# Shaping a nanobody against a Microbacterium album toxin

Let us begin with a histidine. It sits in a loop of our target, a toxin from Microbacterium album (possibly just one domain of it), and its ring can donate a hydrogen bond, accept one or offer a flat face to a neighbor. Beyond it run two strands joined by an acidic loop, and nearby lies a helix rich in polar side chains.

Here is the target: MMAIEWRSSAFKHYPQEDAEHAIRHRKFVLEHFDIDIEDGKPFDLFIGPARDGRMLEVFINRSAPPVAKVFHVLHLKDKTKRRAREIIEQRKGQTP

And here is the starting binder, a nanobody: EVQLVESGGGLVQAGGSLRLSCVASGIIVGKRVMAWYRQPPGNERDWVATIKGGKANYADSVKGRFTVSRDNAKNTLYLQMNSLEPEDTATYYCWDLQYNIWGQGTLVTVSS

Predicted structure:
């Protein structure tokens, strides 16, 4: 079981149970999506369903294992999808 | 091809200073999100410092002693390390967020 620490901003839009569901049933993870402004460390993007099936974006700072700090849970936005695709394509272009 | 190459590591006595360099190719370091990490012998890789835009953040253990800077003319990220202690002994790595790539590392050994 992952040790999860929740920051106050995480529950602005969705209850903890939906965020936990999305993490457990994640469909996609992109490591090092951006920087957590509180500590300057990278965070990962998780995409997974809430309990009712709505896709959520979850930002998780896993830089101090075994603790994962969740600080953002929101319905999956087009902006986030677009940025994730951009990062994936840029990383693919790095070939020996 | 994007590459990061660290240099400047070595043996230094406690209280001493070193400046590490991370020379980049295939990217322009200027405004990118980049970081320094270190891996002490037998331990996990630990975050040291991040630079994003014109701002830097530091791990508590190095704050006030270490400084990140850039030289765009040389396409290089620096880590200035002052007041070194034996606990700073590690292989230091440069990292780029956008490509999620690491350099090969440079070893710093701080003797007591």
């Amino acid at each position: 079981m992952m040790a999860i620490e929740w920051r106050s901003s995480a529950f602005k839009h969705y209850p903890q149970e939906d965020a936990e569901h999305a993490i457990r049933h994640r469909k996609f993870v992109l490591e090092h999506f951006d920087i957590d402004i509180e500590d300057g460390k990278p965070f990962d993007l998780f995409i997974g369903p809430a309990r009712d099936g709505r896709m959520l974006e979850v930002f998780i700072n896993r830089s101090a294992p075994p603790v994962a700090k969740v600080f953002h849970v929101l319905h999956l936005k087009d902006k986030t999808k677009r940025r994730a695709r951009e990062i994936i394509e840029q990383r693919k272009g790095q070939t020996p | 091809e994007v590459q990061l190459v660290e240099s400047g590591g070595g043996l230094v006595q406690a209280g001493g200073s070193l400046r590490l360099s991370c020379v980049a190719s295939g990217i322009i370091v200027g405004k990118r999100v980049m970081a320094w990490y270190r891996q002490p012998p037998g331990n996990e890789r630990d975050w040291v410092a991040t630079i994003k835009g014109g701002k830097a953040n530091y791990a508590d253990s190095v704050k006030g002693r270490f400084t990140v800077s850039r030289d765009n003319a040389k396409n290089t990220l620096y880590l200035q390390m002052n007041s070194l202690e034996p606990e700073d002994t590690a292989t230091y790595y440069c990292w780029d967020l956008q490509y999620n790539i690491w350099g090969q590392g440079t070893l710093v050994t701080v003797s007591s």

Every structure and outcome we discuss comes from a model's prediction, and none has been measured in an experiment. Residues are numbered sequentially along each chain, without an antibody numbering scheme. The model cannot place the starting nanobody on the toxin with confidence. That design is our first lead, and each variant is built from the current lead and compared with it.

## 1. Gln98 to Arg and Tyr99 to Val

We first change two neighbors in the binder's CDR3, Gln98 to Arg and Tyr99 to Val, and the modelled interface improves greatly. A defined pose appears. Arg98 lies along the target's helix against Ile87 and Gln90, hydrogen-bonds to Gln90 and makes a backbone hydrogen bond with Arg91, although its charge comes close to the target's Arg83. Val99 rests against Gln90 and Gln94. We cannot divide the credit, and both mutations go forward in the new lead.

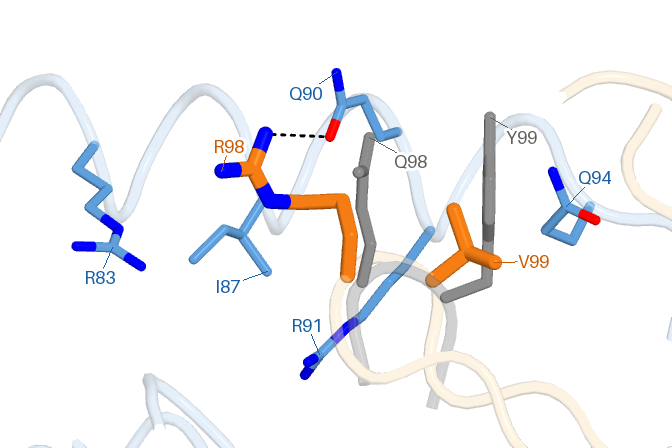
Gln98 to Arg and Tyr99 to Val near target Arg83, Ile87, Gln90, Arg91 and Gln94, with old side chains gray, new ones orange and target residues blue. These views use one predicted model apiece and draw its polar contacts as dashes; a bond that most other predictions lack is treated as absent in the text.

## 2. Arg98 to Phe and Val99 to Tyr

Changing Arg98 to Phe and Val99 to Tyr is predicted to destabilize the complex severely. The model no longer settles on a pose. Phenylalanine cannot reproduce arginine's side-chain hydrogen bond to the target's Gln90, and tyrosine needs more room than valine. Either could matter, and the current lead stays.

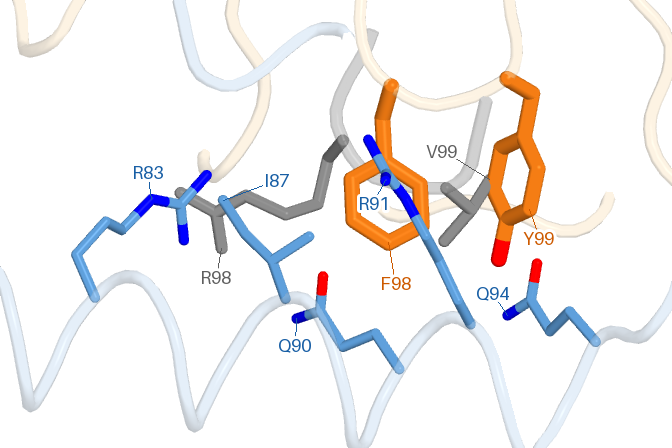
Arg98 to Phe and Val99 to Tyr, with target Arg83, Ile87, Gln90, Arg91 and Gln94.

## 3. Asn100 to Asp

Further along CDR3, we change Asn100 to Asp, and the modelled interface improves. Asparagine already hydrogen-bonds to our histidine, the target's His32, and touches Arg91. Aspartate keeps both interactions and also packs against the histidine. A negative charge plausibly suits these neighbors, though no salt bridge appears. This becomes the current lead.

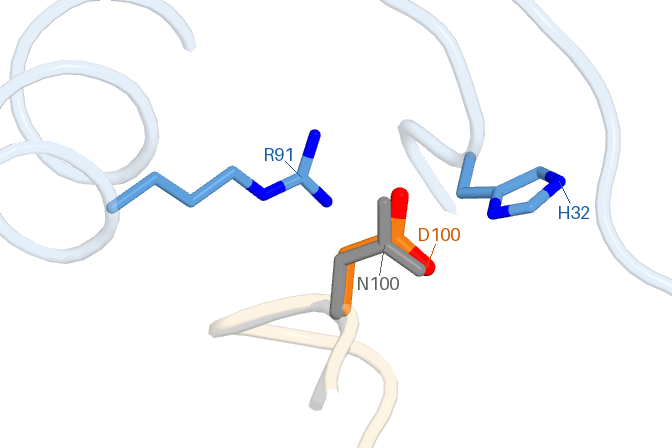
Asn100 to Asp beside target His32 and Arg91.

## 4. Ile101 to Val

With Ile101 to Val, also in CDR3, the modelled interface is essentially unchanged. Both side chains lean on the target's Gln94, so isoleucine's extra carbon seems to add little. The lead keeps Ile101.

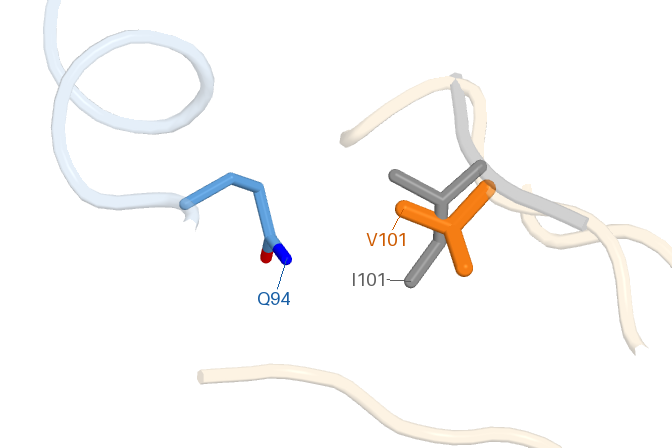
Ile101 to Val next to target Gln94.

## 5. Leu97 to Arg

Now we change Leu97 to Arg in CDR3, and the modelled interface deteriorates sharply. Leucine fits against the target's His32, Asp34 and Ile35 and makes a backbone hydrogen bond with Arg91. Arginine forms a salt bridge with Asp34, but the pose shifts and the backbone bond moves to Arg83.

The binder gains contacts with target Ile37, Glu38 and Gly40, while its Val2, Val33 and Trp47 lose interactions with Gln94, Ile35 and Lys41, respectively. One attractive charge pair apparently cannot pay for that rearrangement, and we keep leucine.

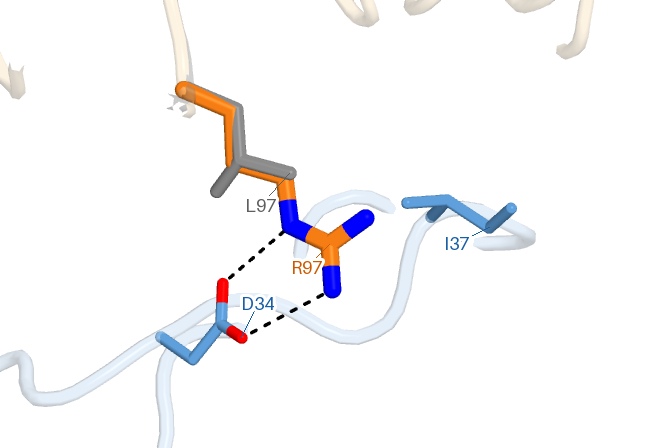
Leu97 to Arg with target Asp34 and Ile37, the old binder laid onto the new pose.

## 6. Thr50 to Leu and Leu97 to Met

Pairing Thr50 to Leu in CDR2 with Leu97 to Met is predicted to destabilize the complex heavily. No reliable pose remains. In the lead, Thr50 touches the target's Ile35 and Gly40 and hydrogen-bonds to the Gly40 backbone, which a leucine side chain cannot do. Methionine, meanwhile, changes the shape offered to His32, Asp34 and Ile35. The two effects cannot be separated, and neither mutation is kept.

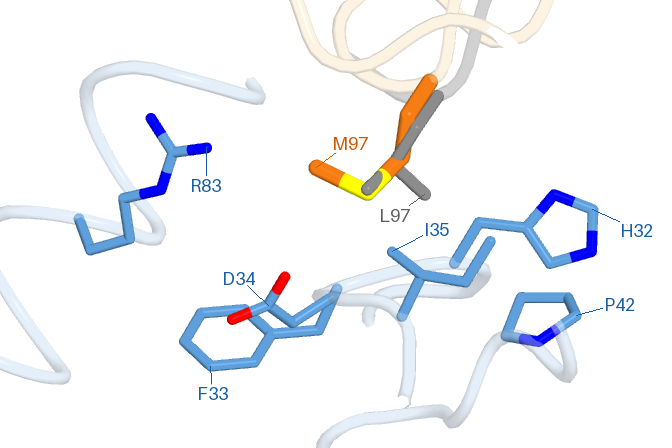
Leu97 to Met among target His32, Phe33, Asp34, Ile35, Pro42 and Arg83.

## 7. Lys52 to Thr and Ile101 to Val

When we combine Lys52 to Thr in CDR2 with Ile101 to Val, the modelled interface deteriorates. Lysine's salt bridge to the target's Asp34 gives way to a threonine contact with Ile35, while Val101 still meets Gln94. Since the valine alone made little difference, the lost bridge is the likelier cause. The current lead stands.

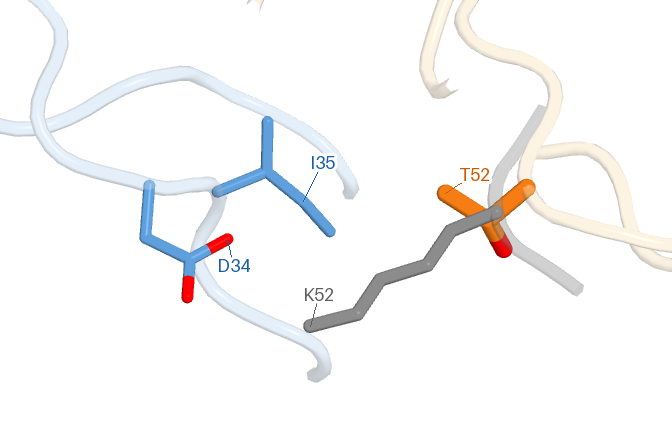
Lys52 to Thr near target Asp34 and Ile35.

## 8. Lys52 to Arg

Lys52 to Arg, which preserves the charge, is predicted to destabilize the complex. Arginine keeps the salt bridge to the target's Asp34 and adds contact with Ile35, but it also approaches the positively charged Arg83. That repulsion may outweigh the added packing, and lysine stays.

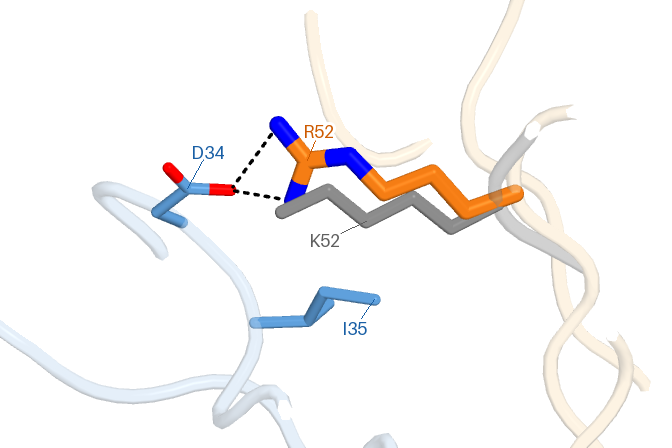
Lys52 to Arg beside target Asp34 and Ile35.

## 9. Arg98 to His

Back in CDR3, we change Arg98 to His, and the modelled interface deteriorates markedly. The contacts alone would not tell you so. Histidine replaces the charge conflict with the target's Arg83 by a hydrogen bond, bonds to the Phe33 backbone, touches Ile87 and keeps the backbone bond with Arg91. The binder's Leu97 even gains contact with Pro42.

What disappears is position 98's contact with Gln90, and the packing of binder Asp100 against His32. Those may matter more than the gains, so we retain Arg98.

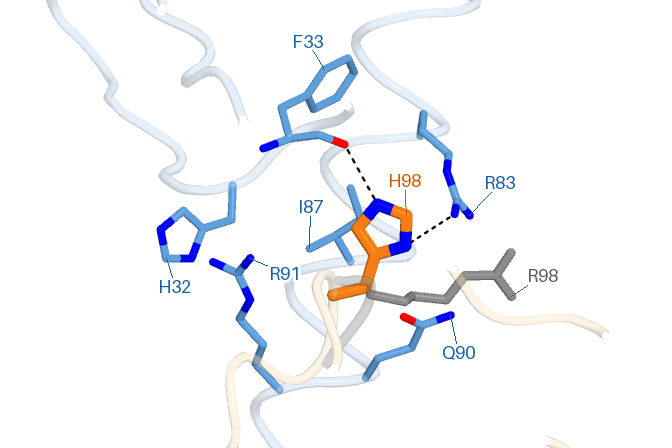
Arg98 to His with target His32, Phe33, Arg83, Ile87, Gln90 and Arg91.

## 10. Trp95 to Val and Arg98 to Tyr

Two CDR3 mutations, Trp95 to Val and Arg98 to Tyr, are together predicted to destabilize the complex strongly. The nanobody's placement becomes uncertain. In the lead, the broad ring of Trp95 contacts both His32 and Pro42 on the target, a span that valine is probably too small to cover. But Arg98 also leaves its place against Gln90, so we cannot blame just one. Both mutations are dropped.

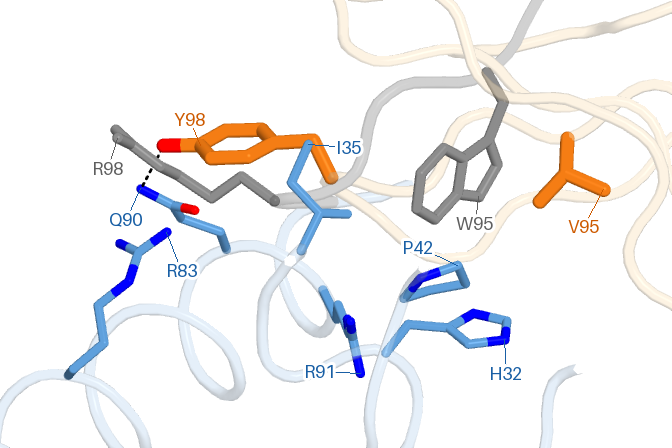
Trp95 to Val and Arg98 to Tyr, with target His32, Ile35, Pro42, Arg83, Gln90 and Arg91.

## 11. Asp100 to Asn and Ile101 to Tyr

Next come Asp100 to Asn and Ile101 to Tyr, and the modelled interface deteriorates greatly. Asn100 still hydrogen-bonds to the target's His32 and touches Arg91, but no longer packs against the histidine. Tyr101 keeps Gln94 and reaches Pro96. Undoing the earlier aspartate gain probably explains part of the decline, and the bulky tyrosine may add to it. The lead is unchanged.

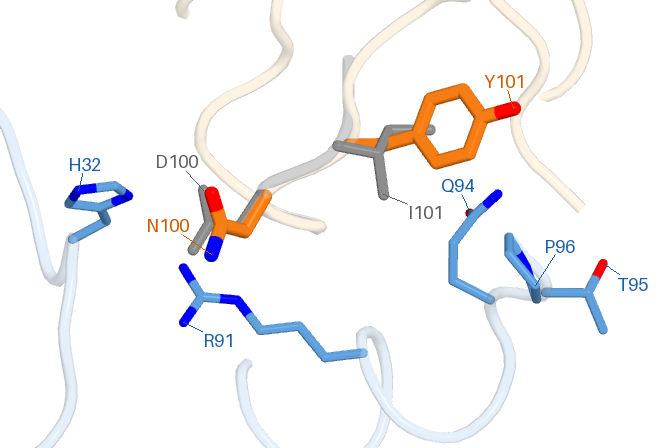
Asp100 to Asn and Ile101 to Tyr near target His32, Arg91, Gln94, Thr95 and Pro96.

## 12. Trp95 to Gln

On its own, Trp95 to Gln is predicted to destabilize the complex severely. The model loses confidence in any pose, and this time a single mutation is responsible. A flexible, polar amide seems a poor substitute for a large flat surface against the rings of target His32 and Pro42. Tryptophan stays.

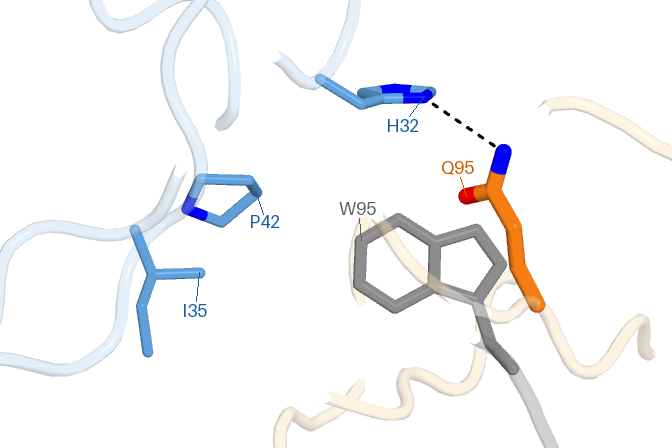
Trp95 to Gln beside target His32, Ile35 and Pro42.

## 13. Trp95 to Asp and Arg98 to Lys

With Trp95 to Asp and Arg98 to Lys, the modelled interface deteriorates drastically. Again we have no dependable pose. Removing the tryptophan from the target's His32 and Pro42 could be enough to explain that, so we learn little about whether lysine can replace arginine beside Gln90. We carry neither forward.

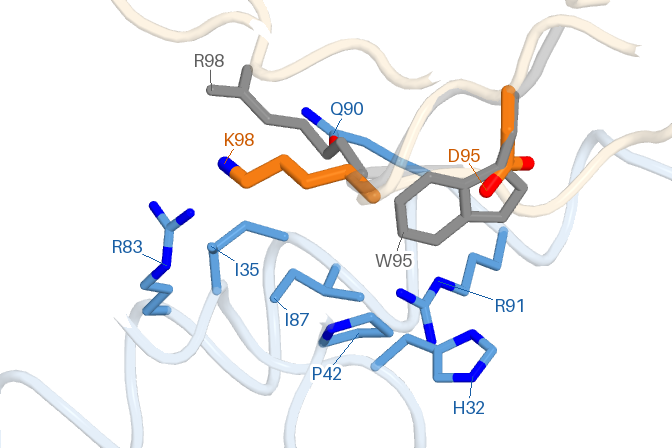
Trp95 to Asp and Arg98 to Lys, laid onto the earlier design's pose, with target His32, Ile35, Pro42, Arg83, Ile87, Gln90 and Arg91.

## 14. Leu97 to Ile and Ile101 to Val

Leu97 to Ile, together with Ile101 to Val, is predicted to destabilize the complex substantially. Ile97 keeps all of leucine's partners and adds the target's Pro42, and Val101 stays against Gln94. The loss appears nearby, where binder Asp100 gives up both its hydrogen bond and its packing with His32. Valine was harmless alone, so isoleucine, branching closer to the backbone, may be disturbing how the loop sits. We stay with the current lead.

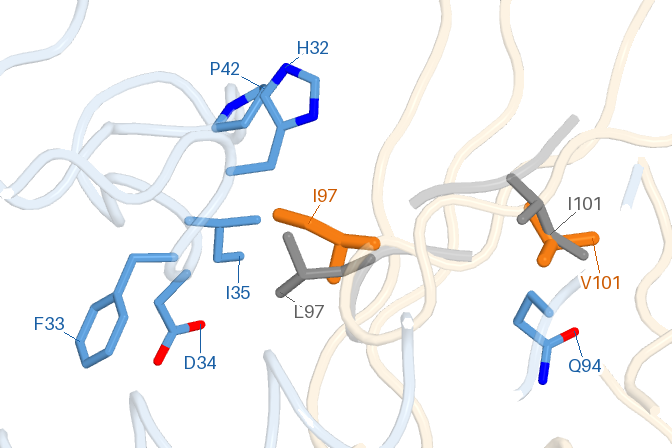
Leu97 to Ile and Ile101 to Val, with target His32, Phe33, Asp34, Ile35, Pro42 and Gln94.

## 15. Asn57 to Leu and Leu97 to Ser

We change Asn57 to Leu in CDR2 and Leu97 to Ser in CDR3, and the modelled interface deteriorates steeply. The model cannot position this variant reliably. In the lead, Asn57 touches only the target's Gly40, whereas Leu97 covers His32, Asp34 and Ile35. That makes the small, polar serine the stronger suspect, though neither mutation is tested alone. Both are set aside.

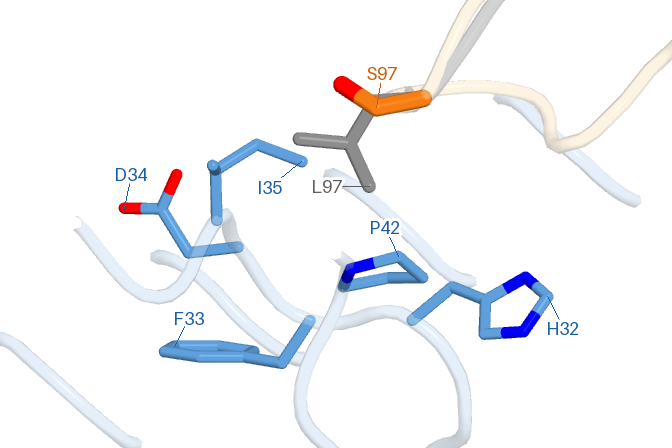
Leu97 to Ser among target His32, Phe33, Asp34, Ile35 and Pro42.

## 16. Asn57 to Trp

Changing Asn57 to Trp is predicted to stabilize the complex. Where asparagine reaches only the target's Gly40, tryptophan spreads across Ile35, Ile37, Asp39 and Gly40 and hydrogen-bonds to the Ile37 backbone. Its chemistry seems well matched here, offering a large nonpolar face to the isoleucines and a ring NH to the backbone. This is now the current lead.

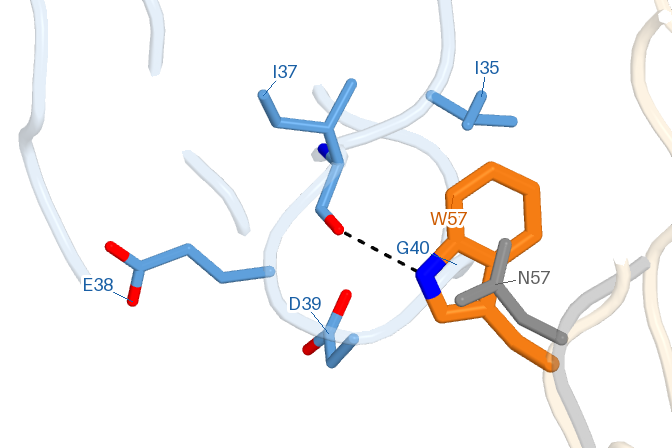
Asn57 to Trp with target Ile35, Ile37, Glu38, Asp39 and Gly40.

## 17. Lys52 to Arg

We revisit Lys52 to Arg with Trp57 in place, and the modelled interface holds about level. Lysine and arginine now both form a salt bridge with the target's Asp34 and touch Ile35. The close approach to Arg83 is absent this time, which may be why the earlier penalty vanishes. With nothing gained, lysine remains.

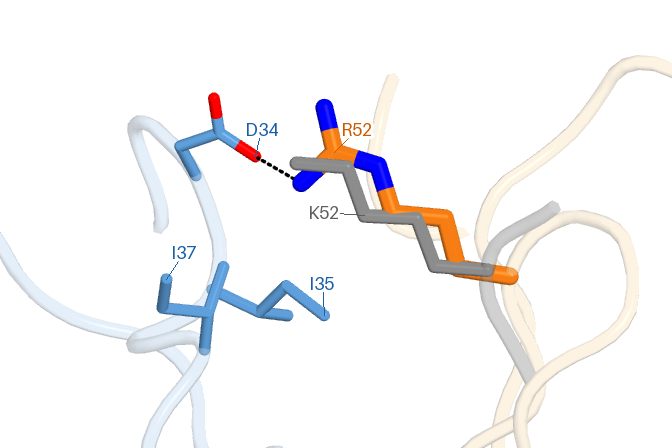
Lys52 to Arg near target Asp34, Ile35 and Ile37.

## 18. Trp57 to Asn and Val99 to His

The combination of Trp57 to Asn and Val99 to His is predicted to destabilize the complex considerably. Asn57 touches the target's Asp39 and Gly40 but gives up both isoleucines and the backbone hydrogen bond. His99 keeps Gln90 and loses Gln94, and the binder's Glu1 loses a hydrogen bond to Thr95. Both sites probably contribute, and the lead does not change.

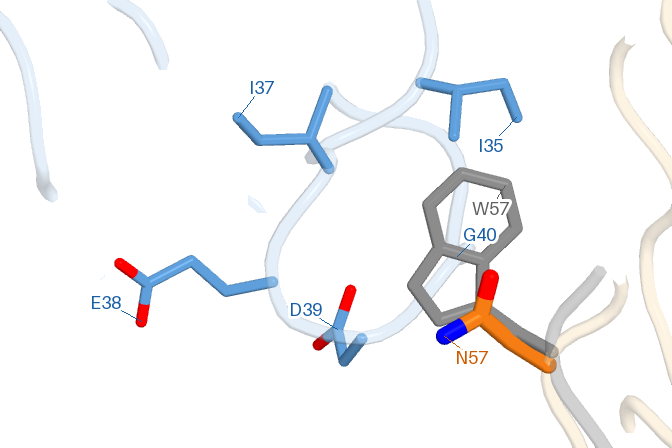
Trp57 to Asn beside target Ile35, Ile37, Glu38, Asp39 and Gly40.

## 19. Trp95 to Leu

Here we change Trp95 to Leu, and the modelled interface deteriorates sharply. A pose survives, with leucine touching the target's His32 but not Pro42. The binder's Trp47 and Leu97 pick up that proline, and its Glu44 meets Pro65. However, binder Thr50 loses its packing against Gly40, and Lys52 loses its salt bridge to Asp34. Being nonpolar is apparently not enough at position 95, and we keep tryptophan.

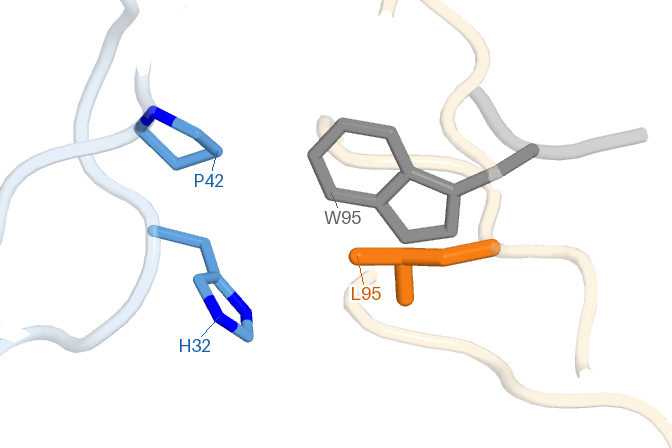
Trp95 to Leu next to target His32 and Pro42.

## The resulting design

The best design overall is variant 16, which carries Asn57 to Trp, Gln98 to Arg, Tyr99 to Val and Asn100 to Asp. Its modelled interface is confidently placed and greatly improved over the start.

Its sequence is: EVQLVESGGGLVQAGGSLRLSCVASGIIVGKRVMAWYRQPPGNERDWVATIKGGKAWYADSVKGRFTVSRDNAKNTLYLQMNSLEPEDTATYYCWDLRVDIWGQGTLVTVSS

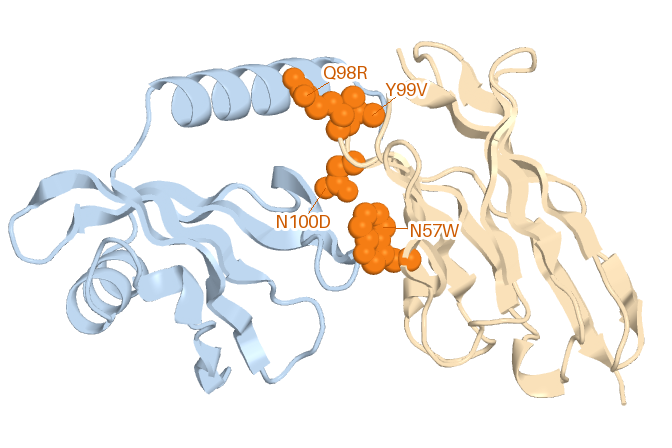
The whole final complex, with the target pale blue, the binder pale orange and side chains that differ from the start as orange spheres.

## What this target wants from a binder

We end where we began, at the target's His32. The predictions favor surrounding it with three binder residues: a large aromatic Trp95 that also reaches Pro42, a snug Leu97, and an acidic Asp100 that supplies a hydrogen bond.

Along the target's helix, they favor a long, charged Arg98, which in the final model meets Ile87, Gln90 and Arg91 and forms a salt bridge with Glu86 despite the nearby Arg83. Compact Val99 accompanies it, and either isoleucine or valine serves at position 101 against Gln94.

Across the strands and acidic loop, they favor a broad Trp57 over the target's Ile35 and Ile37, and a positive charge at position 52 paired with Asp34 but clear of Arg83. Binder Thr50 hydrogen-bonds to the Gly40 backbone, although its contribution is never isolated.

The predictions argue against shrinking Trp95, reshaping Leu97 or replacing Arg98 with a ring. Above all, they caution against adding a contact at the expense of the existing fit, since several variants gain partners while the modelled interface as a whole deteriorates.